User: A lone arginine stands out among the acidic and hydrophobic residues of one helical site on a toxin from Aquimarina mytili. How do substitutions in a nanobody against that site fare?

Target: MVGSYKLTDNAREDIDDLFEDGKYKFGHIQAIDYLIGLDELLETLAQSPTIGRYRNEIKQGLLSYPYQAHIVFYRIRDNQVVILRILYGGMDLPRRMK

Starting nanobody: QVQLQESGGGLVQAGGSLRLSCAASGRTSIVLGMGWFRQAPGKEREFVTAINYTGDRINYADSVKGRFTISRDNAKNTAYLQMNSLKPEDTAVYYCAGRRLGTSRSSDDYAYWGQGTQVTVSS

The predicted pose of the binder on its target:
């Protein structure tokens, strides 16, 4: 069966924020296209979880993978990808990952 | 701030057809994945089907594959479930569910739920 990814509450809020910002800056169509591409990337991570970069210097077991202007932070638990945060690349990333 | 409202349930004879609708309102831009679950009396809620925003990824439970078809109209923020060749074992309350992105067979992955609509299939 096609693997699914799980979103934490924080990741859901991050998605809401990036959509509203994208809608404001680029319009509704572009913001939806961004989310469609994000979904495709997250499904790819669910199928091939180890393609990300290990970020153990931030938190043990943390992985990251870039998506356009954002960075997806996730972990692997019980053979499932759990999306922890999706943060804009210009942010103070180590501090934002608690 | 998302509301989901099911409609179209009712009583139908075995072999018949029924079409359910799920209208989303509120902040529908954050509900790009939609699905249907069902619960018969005394049983656990079970996955029926789900569809992503573009409709190019659709999942069906084995028990309904070939008989049920999910679709959506994104302009109306509405998902549809066409149920054909209905059987008495399809009798249940059908719930519409929504999530930010993608599809999932697990009810735990859906953040928004409708109130449910009863489907009763008589033999």
């Amino acid at each position: 069966m096609v693997g699914s990814y799980k979103l934490t509450d924080n990741a859901r809020e991050d998605i809401d924020d990036l959509f509203e910002d994208g809608k404001y800056k680029f319009g509704h169509i572009q913001a939806i296209d961004y989310l469609i591409g994000l979904d495709e990337l997250l499904e790819t991570l669910a199928q091939s979880p180890t393609i990300g970069r290990y970020r153990n210097e931030i938190k043990q077991g943390l992985l990251s993978y870039p998506y356009q202007a954002h960075i997806v932070f996730y972990r692997i638990r019980d053979n499932q990808v759990v999306i922890l945060r999706i943060l804009y690349g210009g942010m103070d990333l180590p501090r934002r990952m608690k | 701030q998302v509301q989901l409202q099911e409609s179209g349930g009712g009583l139908v004879q075995a072999g018949g057809s029924l079409r359910l609708s799920c209208a989303a309102s509120g902040r529908t831009s954050i509900v790009l994945g939609m699905g249907w679950f069902r619960q018969a009396p005394g049983k656990e809620r079970e996955f029926v089907t789900a569809i992503n925003y573009t409709g190019d990824r659709i999942n069906y439970a084995d028990s309904v594959k070939g008989r049920f078809t999910i679709s959506r109209d994104n302009a109306k923020n509405t998902a549809y479930l066409q149920m054909n060749s209905l059987k008495p074992e399809d009798t249940a309350v059908y719930y519409c569910a929504g999530r930010r992105l993608g599809t999932s067979r697990s009810s735990d992955d859906y953040a928004y739920w409708g109130q449910g609509t009863q489907v009763t299939v008589s033999s």

Reply: All structures and binding changes here are computational predictions, not observations. Numbering runs sequentially along each chain, with no antibody scheme. That arginine is target Arg12, and each candidate is compared with the parent sequence, the best design so far.

User: What do p.Arg99Leu and p.Arg100Val do together in CDR3?

Reply: Predicted affinity decreases sharply. In the parent, Arg99 hydrogen-bonds to the backbone of target Tyr5, and Arg100 forms a salt bridge with target Asp16, despite lying near the like-charged Arg12. Hydrophobic side chains can do neither job, which may be why the candidate has no reliable placement.

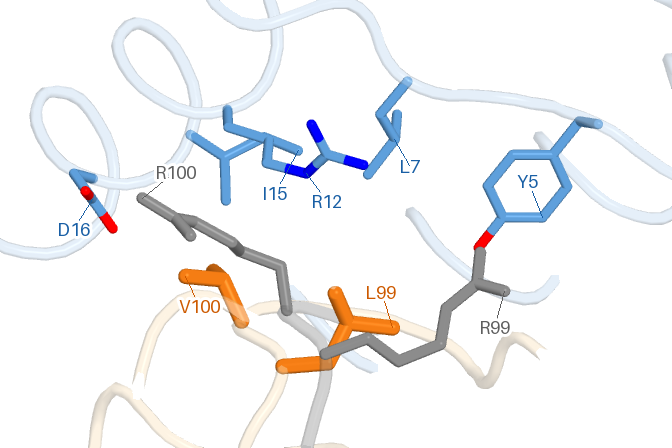
The p.Arg99Leu and p.Arg100Val substitutions near target Tyr5, Arg12 and Asp16, with old side chains gray, new ones orange and target residues blue. Throughout, dashed lines are the polar contacts of just the one model drawn; a bond that most other predictions lack is treated as absent in the text.

User: And p.Ser29Pro in CDR1 with p.Tyr53Asn in CDR2?

Reply: The pair underperforms in silico. Ser29 rests against target Phe19, and Tyr53 covers target Ile32 and Ile36. The new binding geometry is uncertain; either a stiffer loop or the missing ring could be responsible.

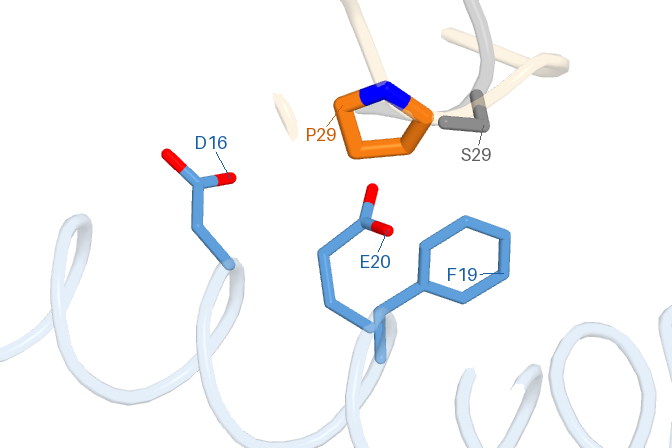
The p.Ser29Pro substitution with target Asp16, Phe19 and Glu20.

User: What about p.Ser29Met with p.Asp109Glu in CDR3?

Reply: Predicted binding is improved, and this becomes the parent sequence. Met29 keeps the contact with target Phe19. Glu109 still lies against target Lys6 and adds a hydrogen bond to the Leu7 backbone, plausibly through its longer reach. Binder Leu101 also gains contact with target Ile15. Neither substitution can be credited alone.

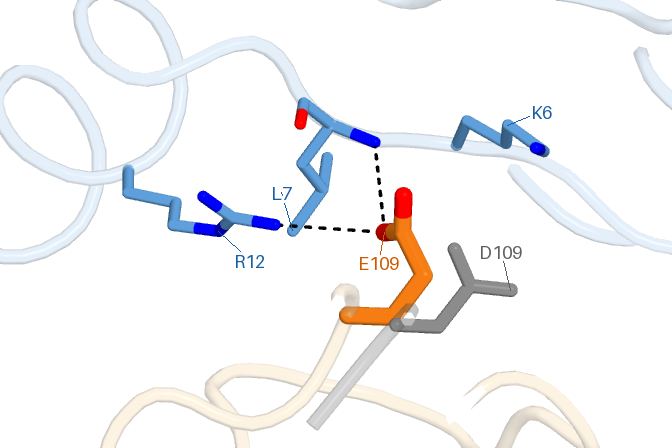
The p.Asp109Glu substitution with target Lys6, Leu7 and Arg12.

User: How does p.Leu32Val in CDR1 fare with p.Arg57Pro in CDR2?

Reply: This candidate is inferior by the score. Val32 reaches target Leu35, where the parent's Leu32 has no stable contact, but Pro57 gives up the salt bridge to target Glu43. The binder shifts, and its Thr54 leaves target Ile36. Losing a positive charge beside an acidic patch is a likely cost.

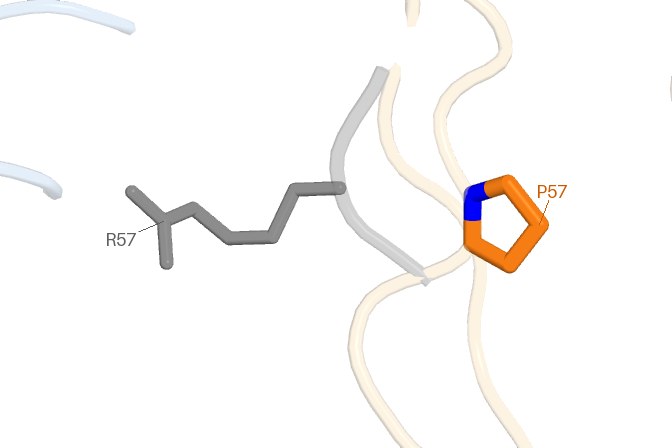
The p.Arg57Pro substitution, with the old binder laid onto the new pose and no target residue close enough to draw.

User: Consider p.Asn52Gln in CDR2 with p.Asp108Asn in CDR3.

Reply: Predicted binding is reduced. Gln52 turns a faint contact with target Asp39 into a hydrogen bond, and Asn108 newly grazes target Arg12. However, the binder moves, and its Arg100 no longer rests against Arg12 and Asp16. The rearrangement may cost more than the new bond provides.

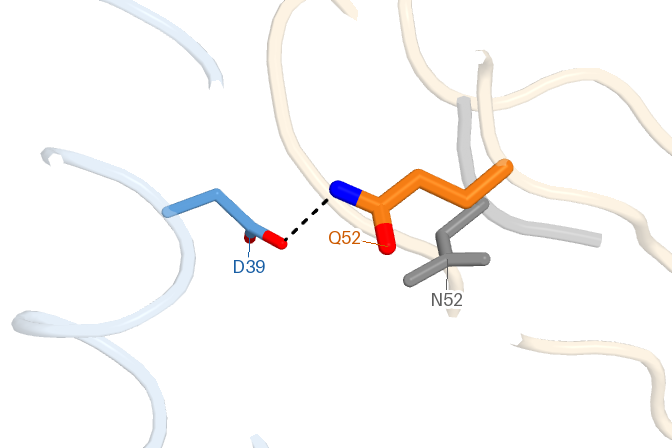
The p.Asn52Gln substitution with target Asp39.

User: What does p.Gly102Ser do in CDR3?

Reply: It underperforms in silico. The backbone of Gly102 hydrogen-bonds to target Asp39, whereas the serine variant cannot be placed with confidence. The loop may need glycine's small size or conformational freedom here.

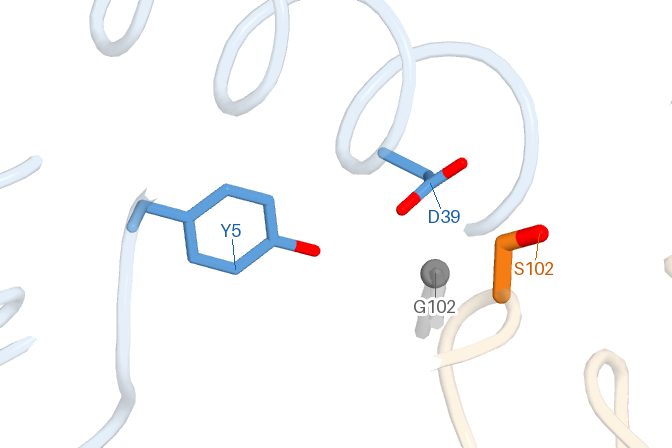
The p.Gly102Ser substitution with target Tyr5 and Asp39.

User: And p.Ala111Asp, also in CDR3?

Reply: Predicted affinity increases, so it joins the parent sequence. Ala111 makes no lasting contact, while Asp111 forms a salt bridge with target Arg12. That charge pairing is the likely benefit, although CDR1 also gains contacts, including a hydrogen bond from binder Thr28 to target Glu20.

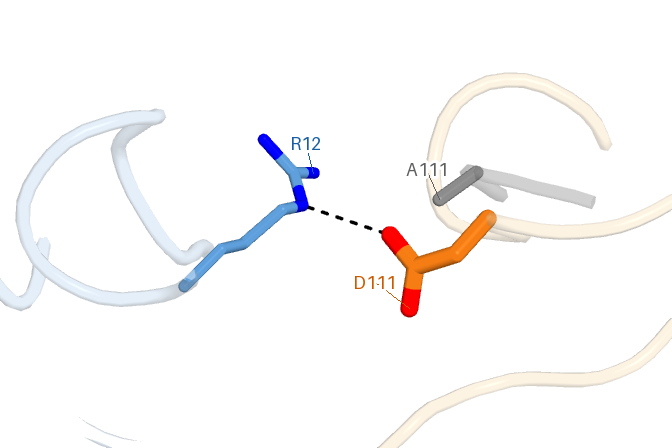
The p.Ala111Asp substitution with target Arg12.

User: What happens with p.Ile30Leu in CDR1 and p.Glu109Trp?

Reply: The candidate is far inferior by the score. In the parent, Ile30 touches target Asp16, Phe19 and Leu35, and Glu109 lies along target Lys6. No dependable pose emerges afterward. A bulky neutral ring probably suits the basic surroundings less well than an acid, but the leucine could contribute too.

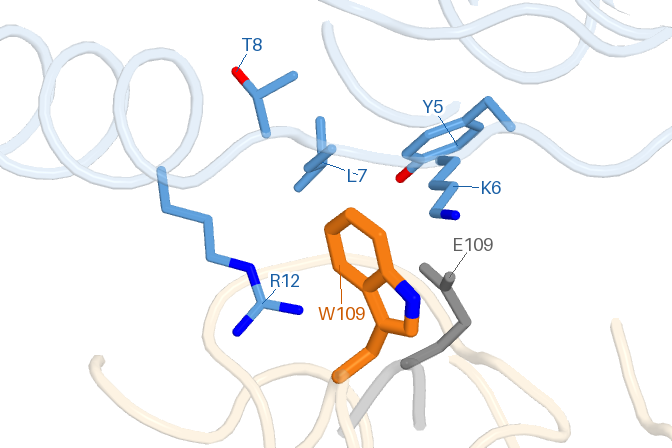
The p.Glu109Trp substitution with target Tyr5, Lys6, Leu7, Thr8 and Arg12.

User: How about p.Gly102Lys?

Reply: Predicted binding is greatly reduced. Where glycine only brushes target Tyr5 and Asp39, lysine forms a salt bridge with Asp39 and reaches Glu43. Yet the binder shifts: its Arg99 loses the Tyr5 backbone bond, and its Leu101 leaves target Leu38. Together with serine, this suggests that a side chain here disturbs the loop's fit, even with a complementary charge.

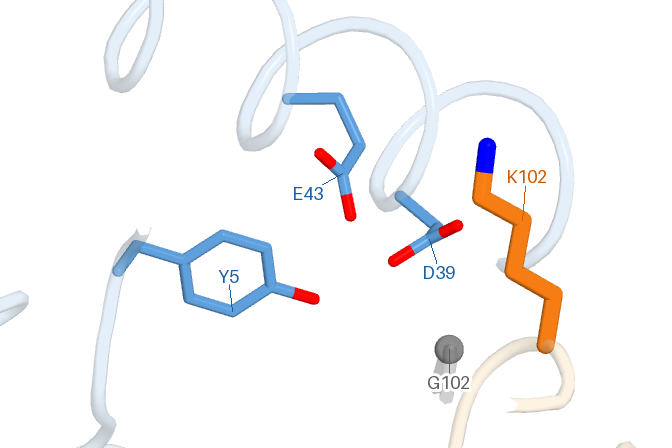
The p.Gly102Lys substitution with target Tyr5, Asp39 and Glu43.

User: What about p.Thr54Trp in CDR2 with p.Leu101Glu in CDR3?

Reply: They underperform badly in silico. Thr54 sits against target Ile36, and Leu101 nestles among target Ile15, Leu35, Leu38 and Asp39. The candidate's placement is unresolved. Glutamate would bring charge into a mostly hydrophobic pocket beside another acid, and tryptophan may crowd the helix.

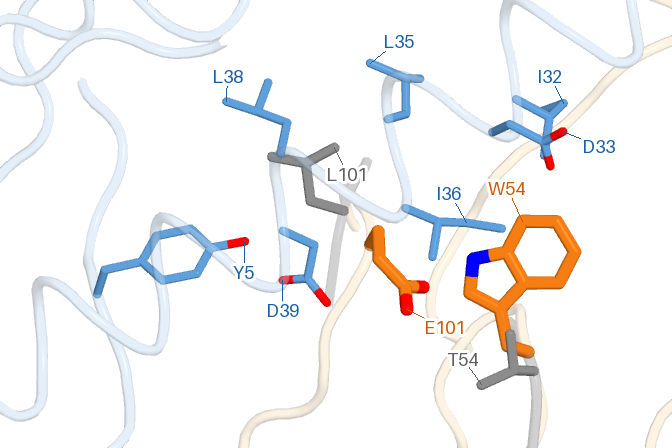
The p.Thr54Trp and p.Leu101Glu substitutions, laid onto the earlier design's pose, with target Ile15's neighbors Leu35 and Leu38 and with Ile36 and Asp39.

User: And p.Tyr53Arg with p.Leu101Ile?

Reply: Predicted affinity decreases steeply. Arg53 retains tyrosine's contacts with target Ile32 and Ile36, though it carries a charge onto that nonpolar surface. Ile101 keeps target Leu38 and Asp39 but loses Ile15 and Leu35, suggesting that its earlier branch point fits the pocket poorly. Binder Thr28 also loses its bond to target Glu20.

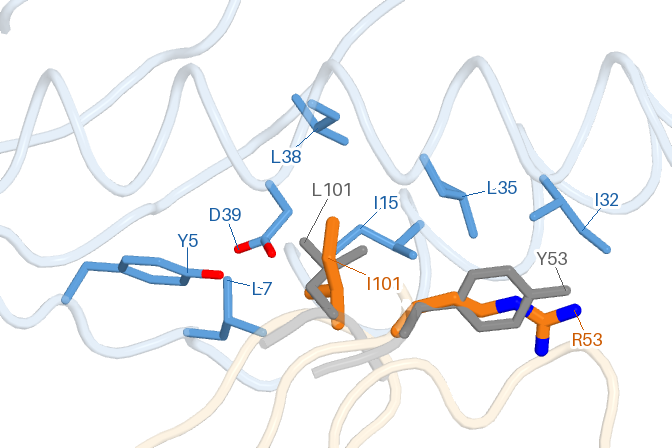
The p.Tyr53Arg and p.Leu101Ile substitutions with target Ile15, Ile32, Leu35 and Leu38.

User: What does p.Ile30Gly do?

Reply: It outperforms the parent sequence in silico and replaces it. Isoleucine's contacts with target Asp16, Phe19 and Leu35 give way to light touches on Phe19, Ile32 and Leu35. Binder Val31 now settles against target Ile32 and Leu35, while binder Leu32 withdraws from Leu35 and Ile36. CDR1 may simply seat better without the isoleucine.

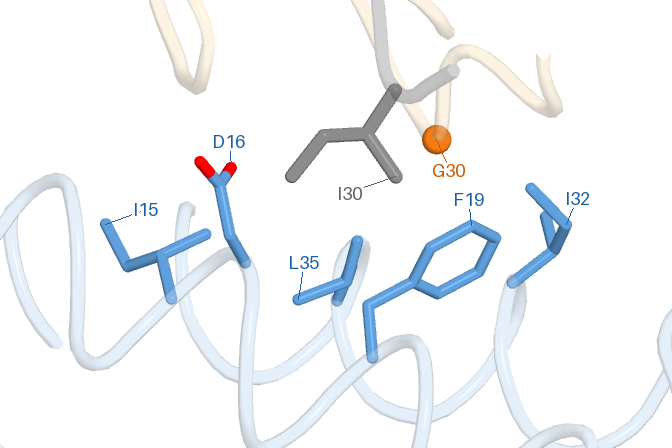
The p.Ile30Gly substitution with target Asp16, Phe19, Ile32 and Leu35.

User: How do p.Val31Ala and p.Arg100Lys fare?

Reply: The candidate is superior by the score, and both are carried forward. Ala31 keeps target Leu35 but releases Ile32. Lys100 preserves the salt bridge to target Asp16 without arginine's close like-charge approach to Arg12. Reduced repulsion is a tentative explanation, since binder Arg99 now approaches Arg12 itself, while also gaining contact with target Leu7.

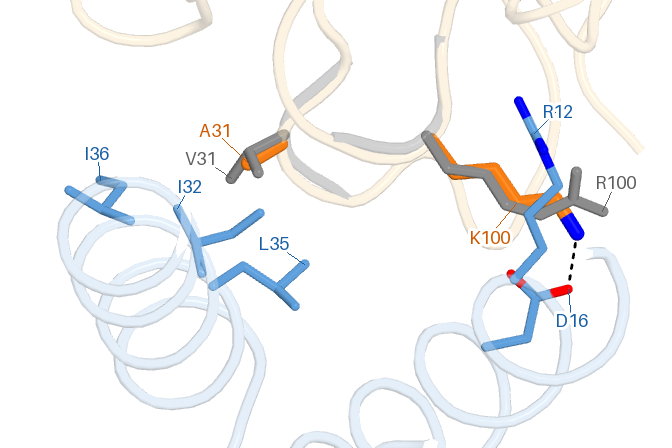
The p.Val31Ala and p.Arg100Lys substitutions with target Arg12, Asp16, Ile32 and Leu35.

User: And p.Gly30Tyr?

Reply: Predicted binding is essentially unchanged, so glycine stays. Gly30 lightly touches target Phe19, Ile32 and Leu35, and Tyr30 only skims Ile32. Since a large ring is tolerated, small size alone seems not to explain glycine's advantage over isoleucine.

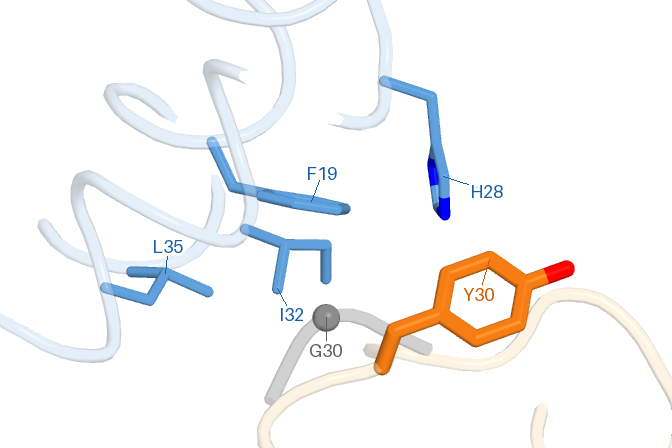
The p.Gly30Tyr substitution with target Phe19, His28, Ile32 and Leu35.

User: What about p.Tyr53Phe with p.Arg105Pro in CDR3?

Reply: Predicted affinity decreases markedly. The ring at 53 trades target Ile32 for Leu35 and Asp39 while keeping Ile36, and Pro105 loses arginine's marginal contact with target Met1. Binder Thr28 and Ala31 also lose their contacts with target Glu20 and Leu35, respectively. The missing hydroxyl or a proline-constrained loop could be the cause.

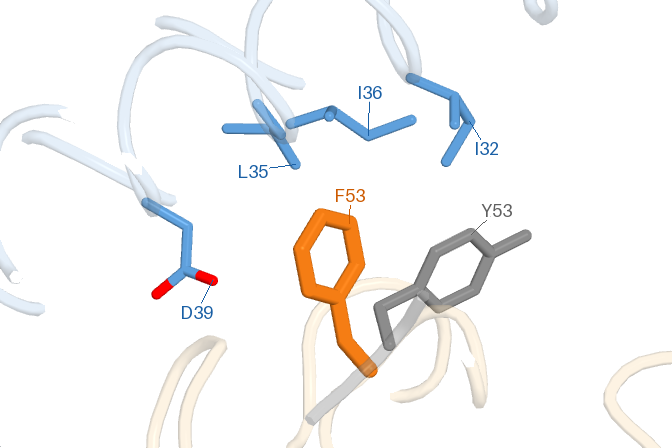
The p.Tyr53Phe substitution with target Ile32, Leu35, Ile36 and Asp39.

User: What does p.Tyr110Asn do in CDR3?

Reply: It is much inferior by the score. Tyr110 only grazes target Arg12, and Asn110 has no persistent contact. That hardly explains so large a drop; the ring may instead support the loop's shape.

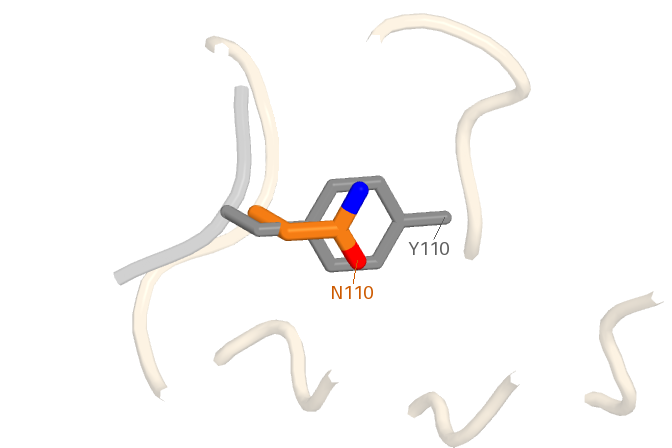
The p.Tyr110Asn substitution, with no target residue close enough to draw.

User: Which design is best overall?

Reply: The one carrying p.Ser29Met, p.Ile30Gly, p.Val31Ala, p.Arg100Lys, p.Asp109Glu and p.Ala111Asp. It far outperforms the starting nanobody in silico, with a confidently modelled interface.

Final sequence: QVQLQESGGGLVQAGGSLRLSCAASGRTMGALGMGWFRQAPGKEREFVTAINYTGDRINYADSVKGRFTISRDNAKNTAYLQMNSLKPEDTAVYYCAGRKLGTSRSSDEYDYWGQGTQVTVSS

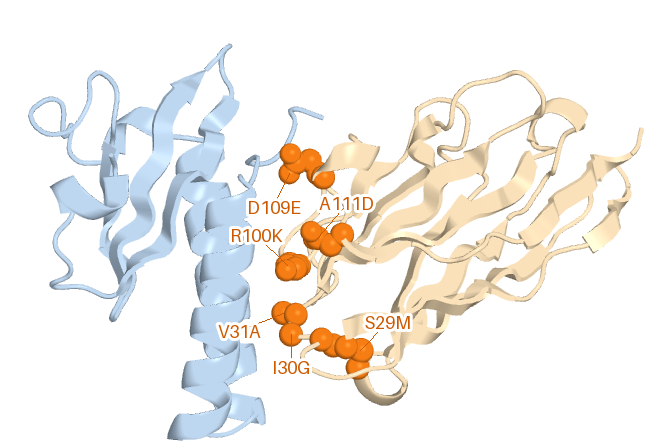
The whole final complex, with the target pale blue, the binder pale orange and side chains that differ from the start as orange spheres.

User: So what does this target want from a binder?

Reply: The predictions favor acids at binder 109 and 111 to pair with target Arg12, and positive side chains facing the target's acids: Lys100 for Asp16, and Arg57 for Asp39 and Glu43. They favor Leu101 in the pocket of target Ile15, Leu35 and Leu38, with binder Arg99 and Glu109 bonding to the target backbone at Tyr5 and Leu7. Binder Tyr53 and Thr54 cover the patch around target Ile36, Ala31 meets Leu35, and Thr28 bonds to Glu20. Many of these preferences rest on contacts or paired substitutions, so their individual weights are uncertain.

The clearest changes to avoid are adding a side chain at Gly102, swapping Tyr110 for a small polar residue and restoring isoleucine at 30. Candidates that alter Leu101 or Tyr53, or put proline in the CDRs, also have reduced predicted binding, and a new polar contact offers no predicted gain when the rest of the interface is displaced.